The binder covered one face of the β-sheet of CyaY, an iron-sulfur cluster assembly protein from Pseudomonadota, along with neighbouring loops and helical residues. This surface mixed hydrophobic side chains, polar groups and exposed backbone, with charges around its rim. All structures and binding outcomes here were computed, and none was measured experimentally.

Target sequence: MNESEFNRRVDDLLVEIEEALDACGADIDYETVGGILTLTFDDDSKVIVNRQTPMRQVWVAARSGGFHFNYDTARDAWISDRDGESLFDAMGRYCSQQAGRELVLRSV

Starting binder, a helical minibinder of 79 residues: PSEAEKEKIRALLAELKAPLLLLKDIFAKGWVQDPEDIKGFLEDVREYLMKMYNDPASAFLIDEIKSLIKTASDTIKNN

Backbone model:
């Protein structure tokens, strides 16, 4: 994937995450600054989503750790290089842990 | 390097700088549950900064690159 395609997919991904957060009904504050999406929870903990263009990866930092996601064209999804989980499923888990209730994030 | 190449190199450095400074702040505030995974992030950032440091095309930013390598190293060491 060339750099232009990568950046377009990441820009789309950040919008999709924001829309999923709006749709899930949780009171999670989020802000995108400088291409970095930061989620803030009621206990002031964070989930941070950023890009790393040279590696063609999206990196997520959450209370449970740091995770790397690659775009998988066959699945049309960002996929964890650790366990093969989709980014939206993983984000649902991070957000559920940090919000203290079960949340499901879906691409809209 | 050309002005277009310099601008691309500045953008790449900014991509490394932003998460480095944010994760440093997160460590300072004590929000990290598993710091070893976040340290892995910082080690990846530092590794790429060292690649830029060794690339002659990045020499026009060498002082900033050196400063960011030190910041990453100090953040890893102190947390």
């Amino acid at each position: 994937m060339n750099e232009s395609e990568f950046n377009r997919r990441v820009d789309d991904l950040l919008v999709e995450i924001e829309e999923a957060l709006d749709a899930c009904g949780a009171d999670i504050d989020y802000e995108t600054v400088g291409g970095i999406l930061t989620l803030t929870f009621d206990d002031d903990s964070k989930v941070i989503v950023n890009r790393q263009t040279p590696m063609r990866q999206v990196w997520v930092a959450a209370r449970s750790g740091g995770f790397h996601f690659n775009y998988d064209t066959a699945r049309d999804a960002w996929i964890s290089d650790r366990d093969g989980e989709s980014l939206f499923d993983a984000m649902g888990r991070y957000c559920s842990q940090q919000a203290g209730r079960e949340l499901v994030l879906r691409s809209v | 390097p050309s002005e277009a190449e310099k601008e691309k190199i500045r953008a790449l450095l900014a991509e490394l700088k932003a998460p480095l400074l944010l994760l440093k702040d997160i460590f300072a505030k004590g929000w990290v549950q598993d710091p070893e995974d976040i340290k892995g992030f910082l080690e990846d950032v530092r590794e790429y900064l060292m690649k830029m440091y060794n690339d002659p095309a990045s020499a026009f930013l060498i002082d900033e690159i050196k400063s960011l390598i030190k910041t990453a190293s100090d953040t890893i060491k102190n947390n």

Each variant was built from and compared with the template, the best design up to that point. Changes were carried forward only where stated.

## Variant 1: F41W

F41W, in binder helix 2, ranked about level with the template and was not kept. Phenylalanine lay against target W59, G66 and H68. Tryptophan preserved those contacts, reached target V60 and A61, and hydrogen-bonded to H68. The site apparently accepted a larger aromatic ring without rewarding it.

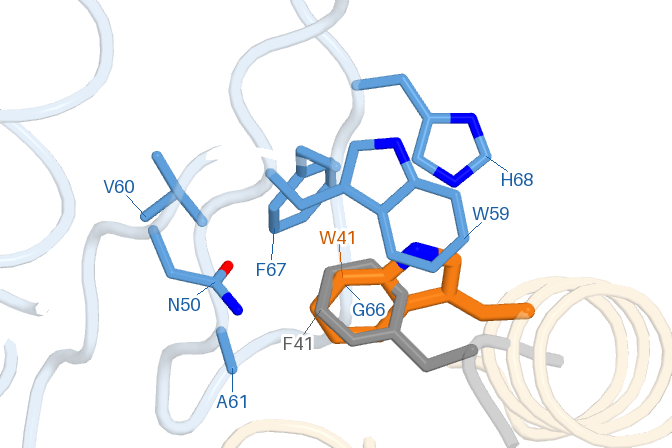
F41W is shown with the old side chain gray, the new one orange, and target residues including W59 and H68 blue. Here and below, any dashes link polar atoms that lie close in one sampled model; the description keeps to bonds found in a majority of the models.

## Variant 2: L16I+F41V

The pair L16I+F41V ranked worse. In the template, L16 of helix 1 only grazed target Q52, while F41 rested beside target W59. The variant could not be placed reliably. Valine may have been too small to replace the ring, though both new residues were also β-branched, which helices tend to disfavor.

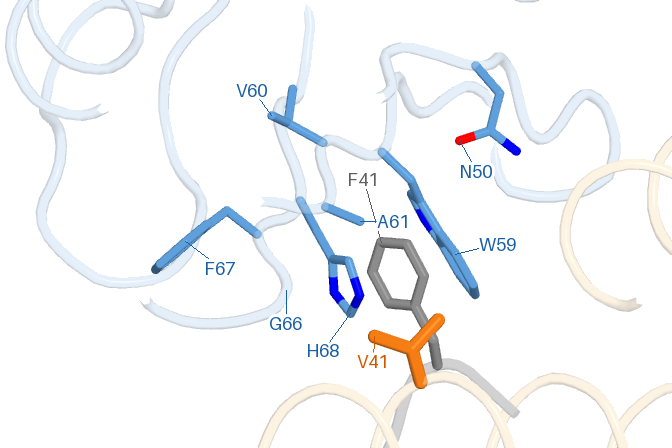
F41V is shown with target W59, G66 and H68.

## Variant 3: E15R+F41I

With E15R+F41I, the design ranked worse. In helix 1, E15 had touched target R51 and hydrogen-bonded to target T53. The new binding geometry was uncertain, so repulsion between arginines and loss of the aromatic ring remained only possible explanations.

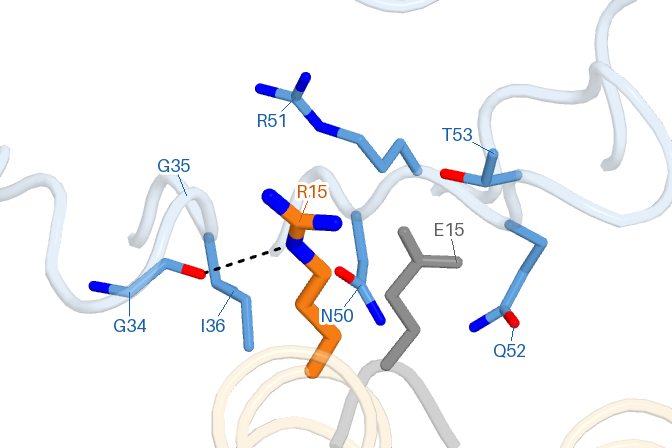
E15R appears with target R51, Q52 and T53.

## Variant 4: E15N+Y48Q

E15N+Y48Q ranked far better and became the template. The shorter, neutral N15 gave up target T53, nestled against I36, N50 and R51, and hydrogen-bonded to the R51 backbone, while its own backbone bonded to target Q52. In helix 2, Y48 had covered target P54 and M55; Q48 retained only M55.

Elsewhere, binder L16, A18 and Q33 gained packing against target Q52, I48 and S64, respectively. This suggested a closer overall fit, which could not be credited to either change alone.

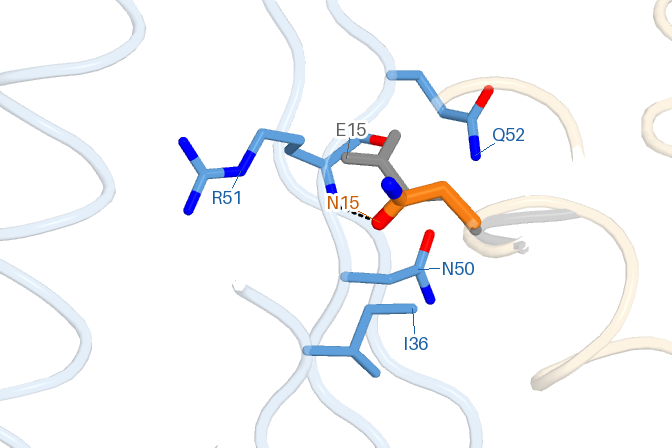
E15N is shown near target I36, N50, R51 and Q52, with the old binder overlaid on the new pose.

## Variant 5: L12Y+Q33Y

Introducing L12Y+Q33Y made the design rank far worse. Position 12 in helix 1 still met target P54. In the binder's loop, Y33 stayed against target S64 but lacked glutamine's hydrogen bond to target Q97. That loss, or the bulk of either ring, may have been responsible.

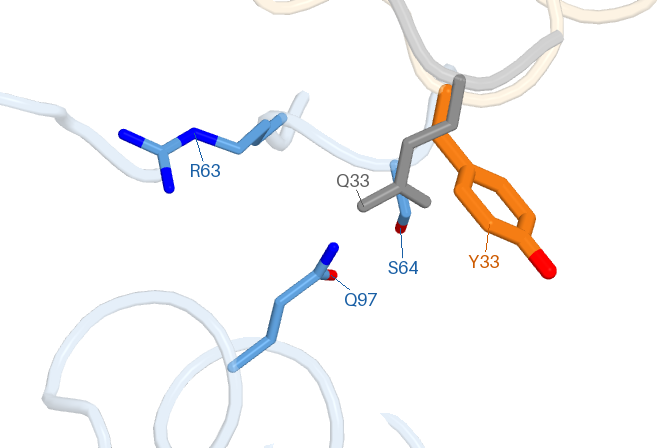
Q33Y is drawn with target R63, S64 and Q97.

## Variant 6: K29H+Q48I

K29H+Q48I ranked worse than the template. K29 in helix 1 had brushed target D44, whereas histidine made no lasting contact. Isoleucine at binder position 48 kept target M55 and added W59. Extra hydrophobic contact evidently did not compensate, perhaps because a useful charge or polar group was gone.

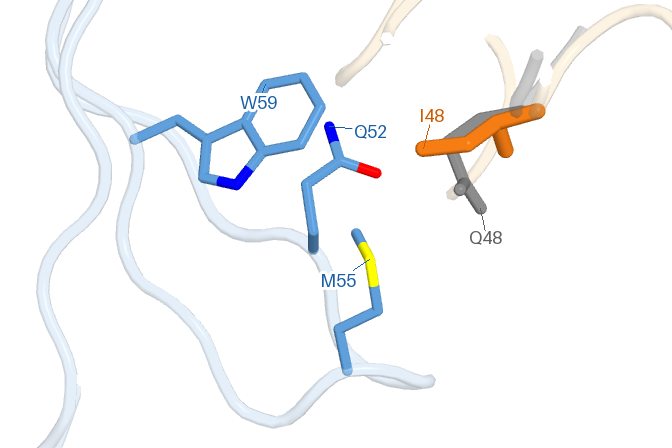
Q48I appears beside target Q52, M55 and W59.

## Variant 7: W31R+I38L

The ranking hardly moved with W31R+I38L, and the template stood. Loop residue W31 had leaned on target S45 and R63; arginine formed a salt bridge with target D43 but sat near the likewise positive R63. In helix 2, L38 pressed on target G65, which isoleucine had only skimmed. Binder D37 gained a hydrogen bond to the target G66 backbone, while binder L23 left target A61. Gains and losses may have cancelled.

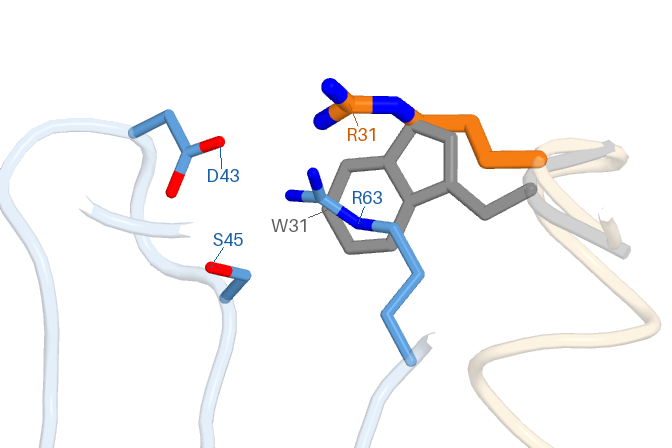
W31R is shown among target D43, S45 and R63.

## Variant 8: W31E

On its own, W31E ranked better and was carried forward. Glutamate replaced tryptophan's packing against target S45 and R63 with a salt bridge to R63. Complementing this arginine's charge probably suited the loop more than covering it with a ring.

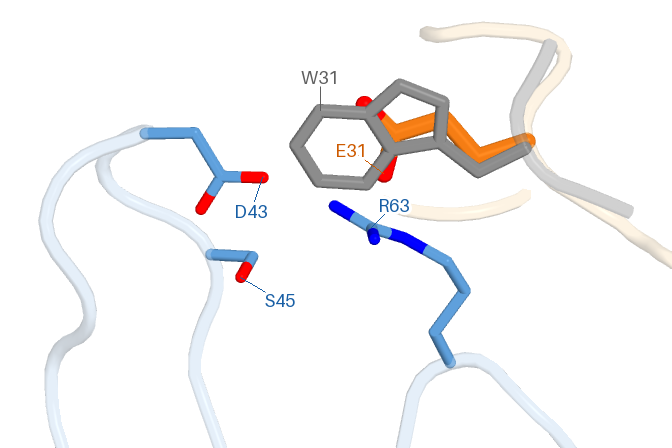
W31E is drawn with target D43, S45 and R63.

## Variant 9: L16A+A18M

The helix 1 changes L16A+A18M ranked far worse. A16 scarcely reached target Q52, where leucine had packed. A18 had fitted against target I36 and I48, but methionine met only I48. Removing bulk at one position and adding it at another plausibly spoiled the helix's fit against the sheet.

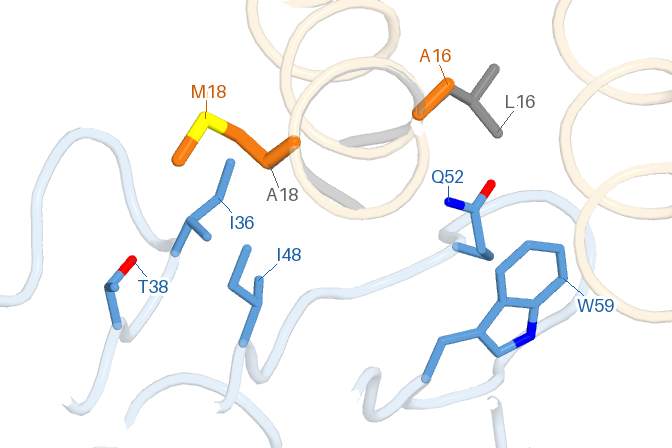
L16A and A18M appear with target I36, I48 and Q52.

## Variant 10: A14L+L16I

A14L+L16I ranked worse. In helix 1, L14 settled on target I36, which alanine had hardly reached. However, I16 lost most of leucine's contact with target Q52, and binder V45 came away from target W59. As in variant 9, weaker packing at position 16 was a possible cause, but it was not isolated.

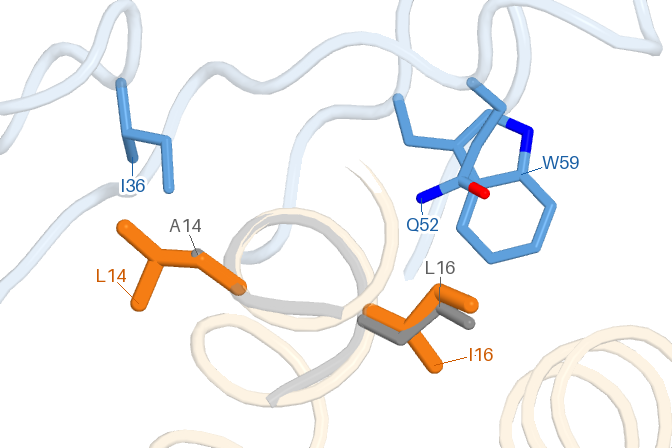
A14L and L16I are shown with target I36, Q52 and W59.

## Variant 11: E31N+I38Y

The design carrying E31N+I38Y ranked worse. Neutral N31 reduced the salt bridge with target R63 to a glancing contact. Y38 kept isoleucine's partner, target G65, added S64 and hydrogen-bonded to the R63 backbone. The lost charge pair may have outweighed these additions.

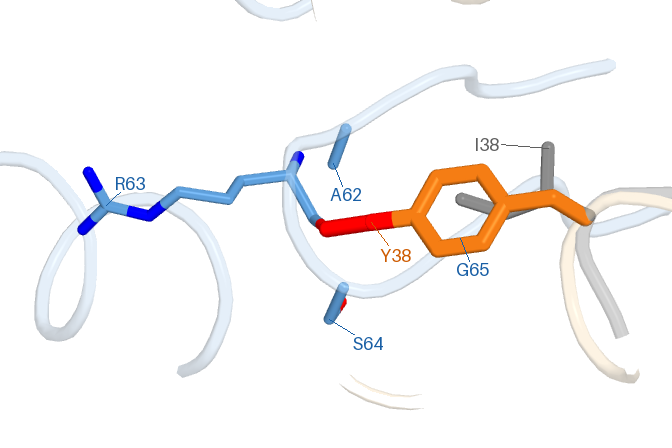
I38Y is drawn beside target R63, S64 and G65.

## Variant 12: K8N+F41T

Together, K8N+F41T ranked worse. In helix 1, N8 lost lysine's salt bridge to target E3. T41 touched target G66 and hydrogen-bonded to its backbone, but abandoned target W59, F67 and H68. A small polar residue seemed a poor match for that aromatic patch, although either loss could have mattered.

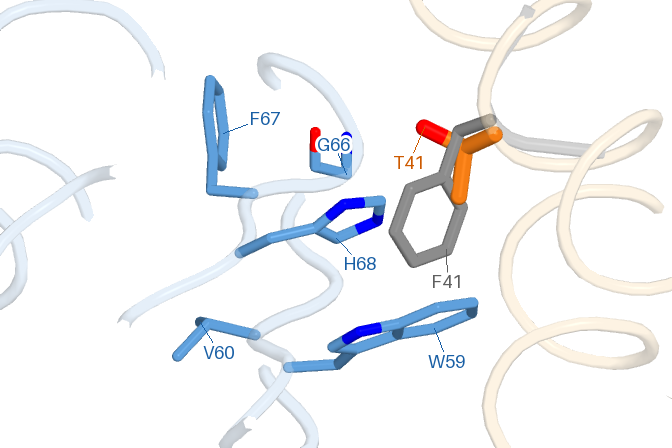
F41T appears with target W59, G66, F67 and H68.

## Variant 13: A14K+Q33D

A14K+Q33D also ranked worse. Lysine, like alanine, made only marginal contact with target I36. D33 lost glutamine's hydrogen bond to target Q97 and most of its packing on S64. Aspartate was probably too short to span the gap, and it lacked an amide donor.

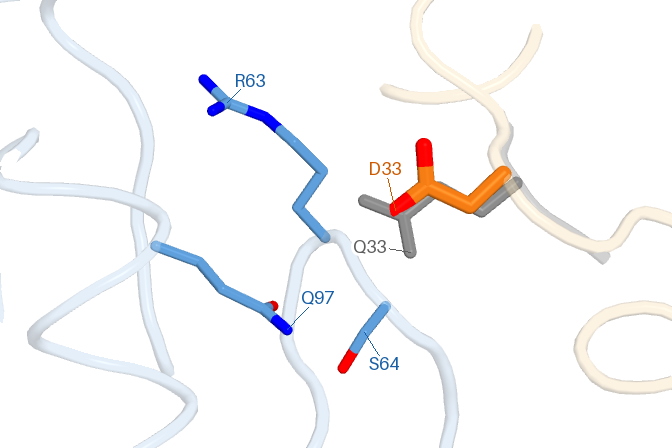
Q33D is shown near target R63, S64 and Q97.

## Variant 14: I38A+K66E

After I38A+K66E, the design ranked far worse, and no dependable binding arrangement emerged. I38 had rested on target G65, while K66 in helix 3 had no persistent target partner. Alanine may have left a gap over the glycine, but an indirect effect of the charge reversal was also possible.

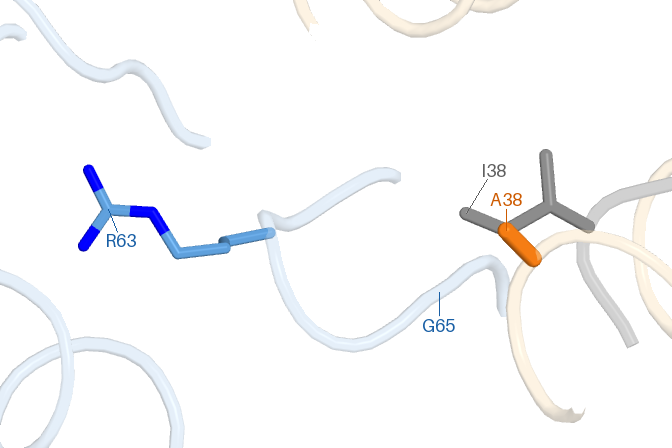
I38A is drawn with target R63 and G65.

## Variant 15: D37N+E43R

D37N+E43R, both in helix 2, ranked better and entered the template. Position 37 exchanged a salt bridge with target R82 for a hydrogen bond to the target G66 backbone. Position 43 had no stable target contact before or after. An amide can donate and accept hydrogen bonds, which may have suited the exposed backbone, though the more positive overall charge could also have helped.

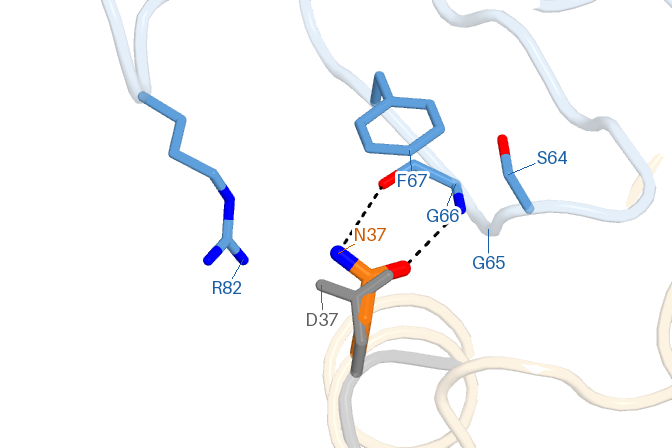
D37N appears with target G66 and R82.

## Variant 16: G40E+K66E

The combination G40E+K66E ranked far worse. In helix 2, E40 formed a salt bridge with target R82 where glycine had made no steady contact; binder position 66 remained unengaged. Binder N15 lost packing on target N50 and R51, though its backbone bonded to N50. Binder L16 shifted from target Q52 to W59, and binder D44 gained packing on target H68. The rearrangement or the added negative charge may have cost more than the bridge supplied.

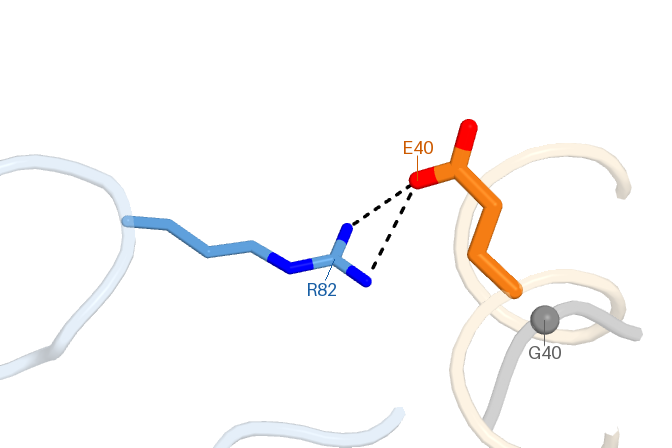
G40E is shown with target R82.

## Variant 17: N15A+L22E

N15A+L22E, in helix 1, ranked worse. A15 kept target N50 and the hydrogen bond to Q52 but lost I36 and R51, including the bond to R51's backbone. E22 still lay against target K46 and I48 and bonded to the K46 backbone, but lost leucine's contact with A61. Removing the amide or placing a charge on hydrophobic surface could each have hurt.

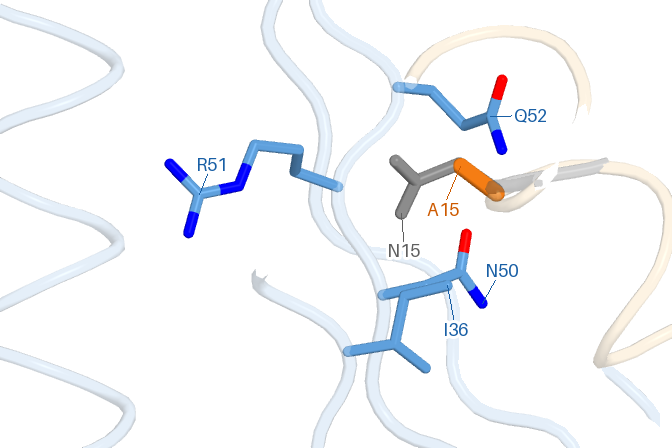
N15A is drawn among target I36, N50, R51 and Q52.

## The resulting design

The best design carried E15N+W31E+D37N+E43R+Y48Q. It ranked far better than the start, and its interface was predicted with confidence.

Final sequence: PSEAEKEKIRALLANLKAPLLLLKDIFAKGEVQDPENIKGFLRDVREQLMKMYNDPASAFLIDEIKSLIKTASDTIKNN

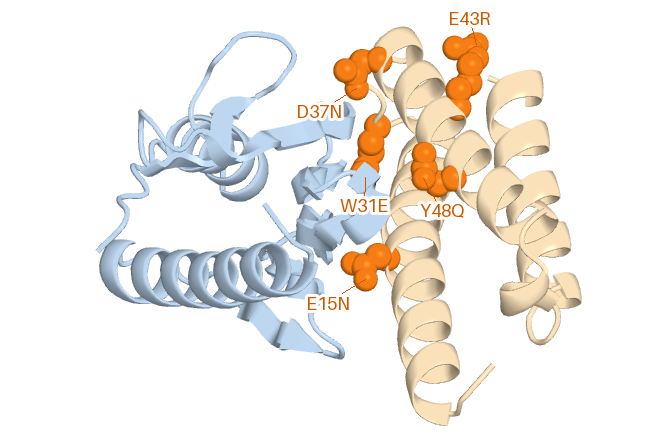
The whole complex shows the target in pale blue and the binder in pale orange, with side chains that differ from the start as orange spheres.

Along binder helix 1, the predictions favored a close fit to the sheet: an amide at 15 for the target R51 backbone, leucine at 16 against target Q52, a small residue at 18, and a hydrophobic one at 22 over target I48 and A61. At the rim, they favored binder K8 opposite target E3, E31 opposite target R63, and Q33 within reach of target Q97.

In helix 2, the preferred designs had an aromatic ring at 41 against target W59 and H68, a sizeable aliphatic residue at 38 over target G65, and amides at 37 and 48. Only W31E and F41W were tested alone, so most of these preferences were inferred from paired changes.

The predictions disfavored variants that shrank binder positions 16, 38 or 41, enlarged 18, replaced Q33, or put glutamate at 22, 40 or 66. An added contact was generally a poor trade when it came at the expense of existing packing or hydrogen bonds.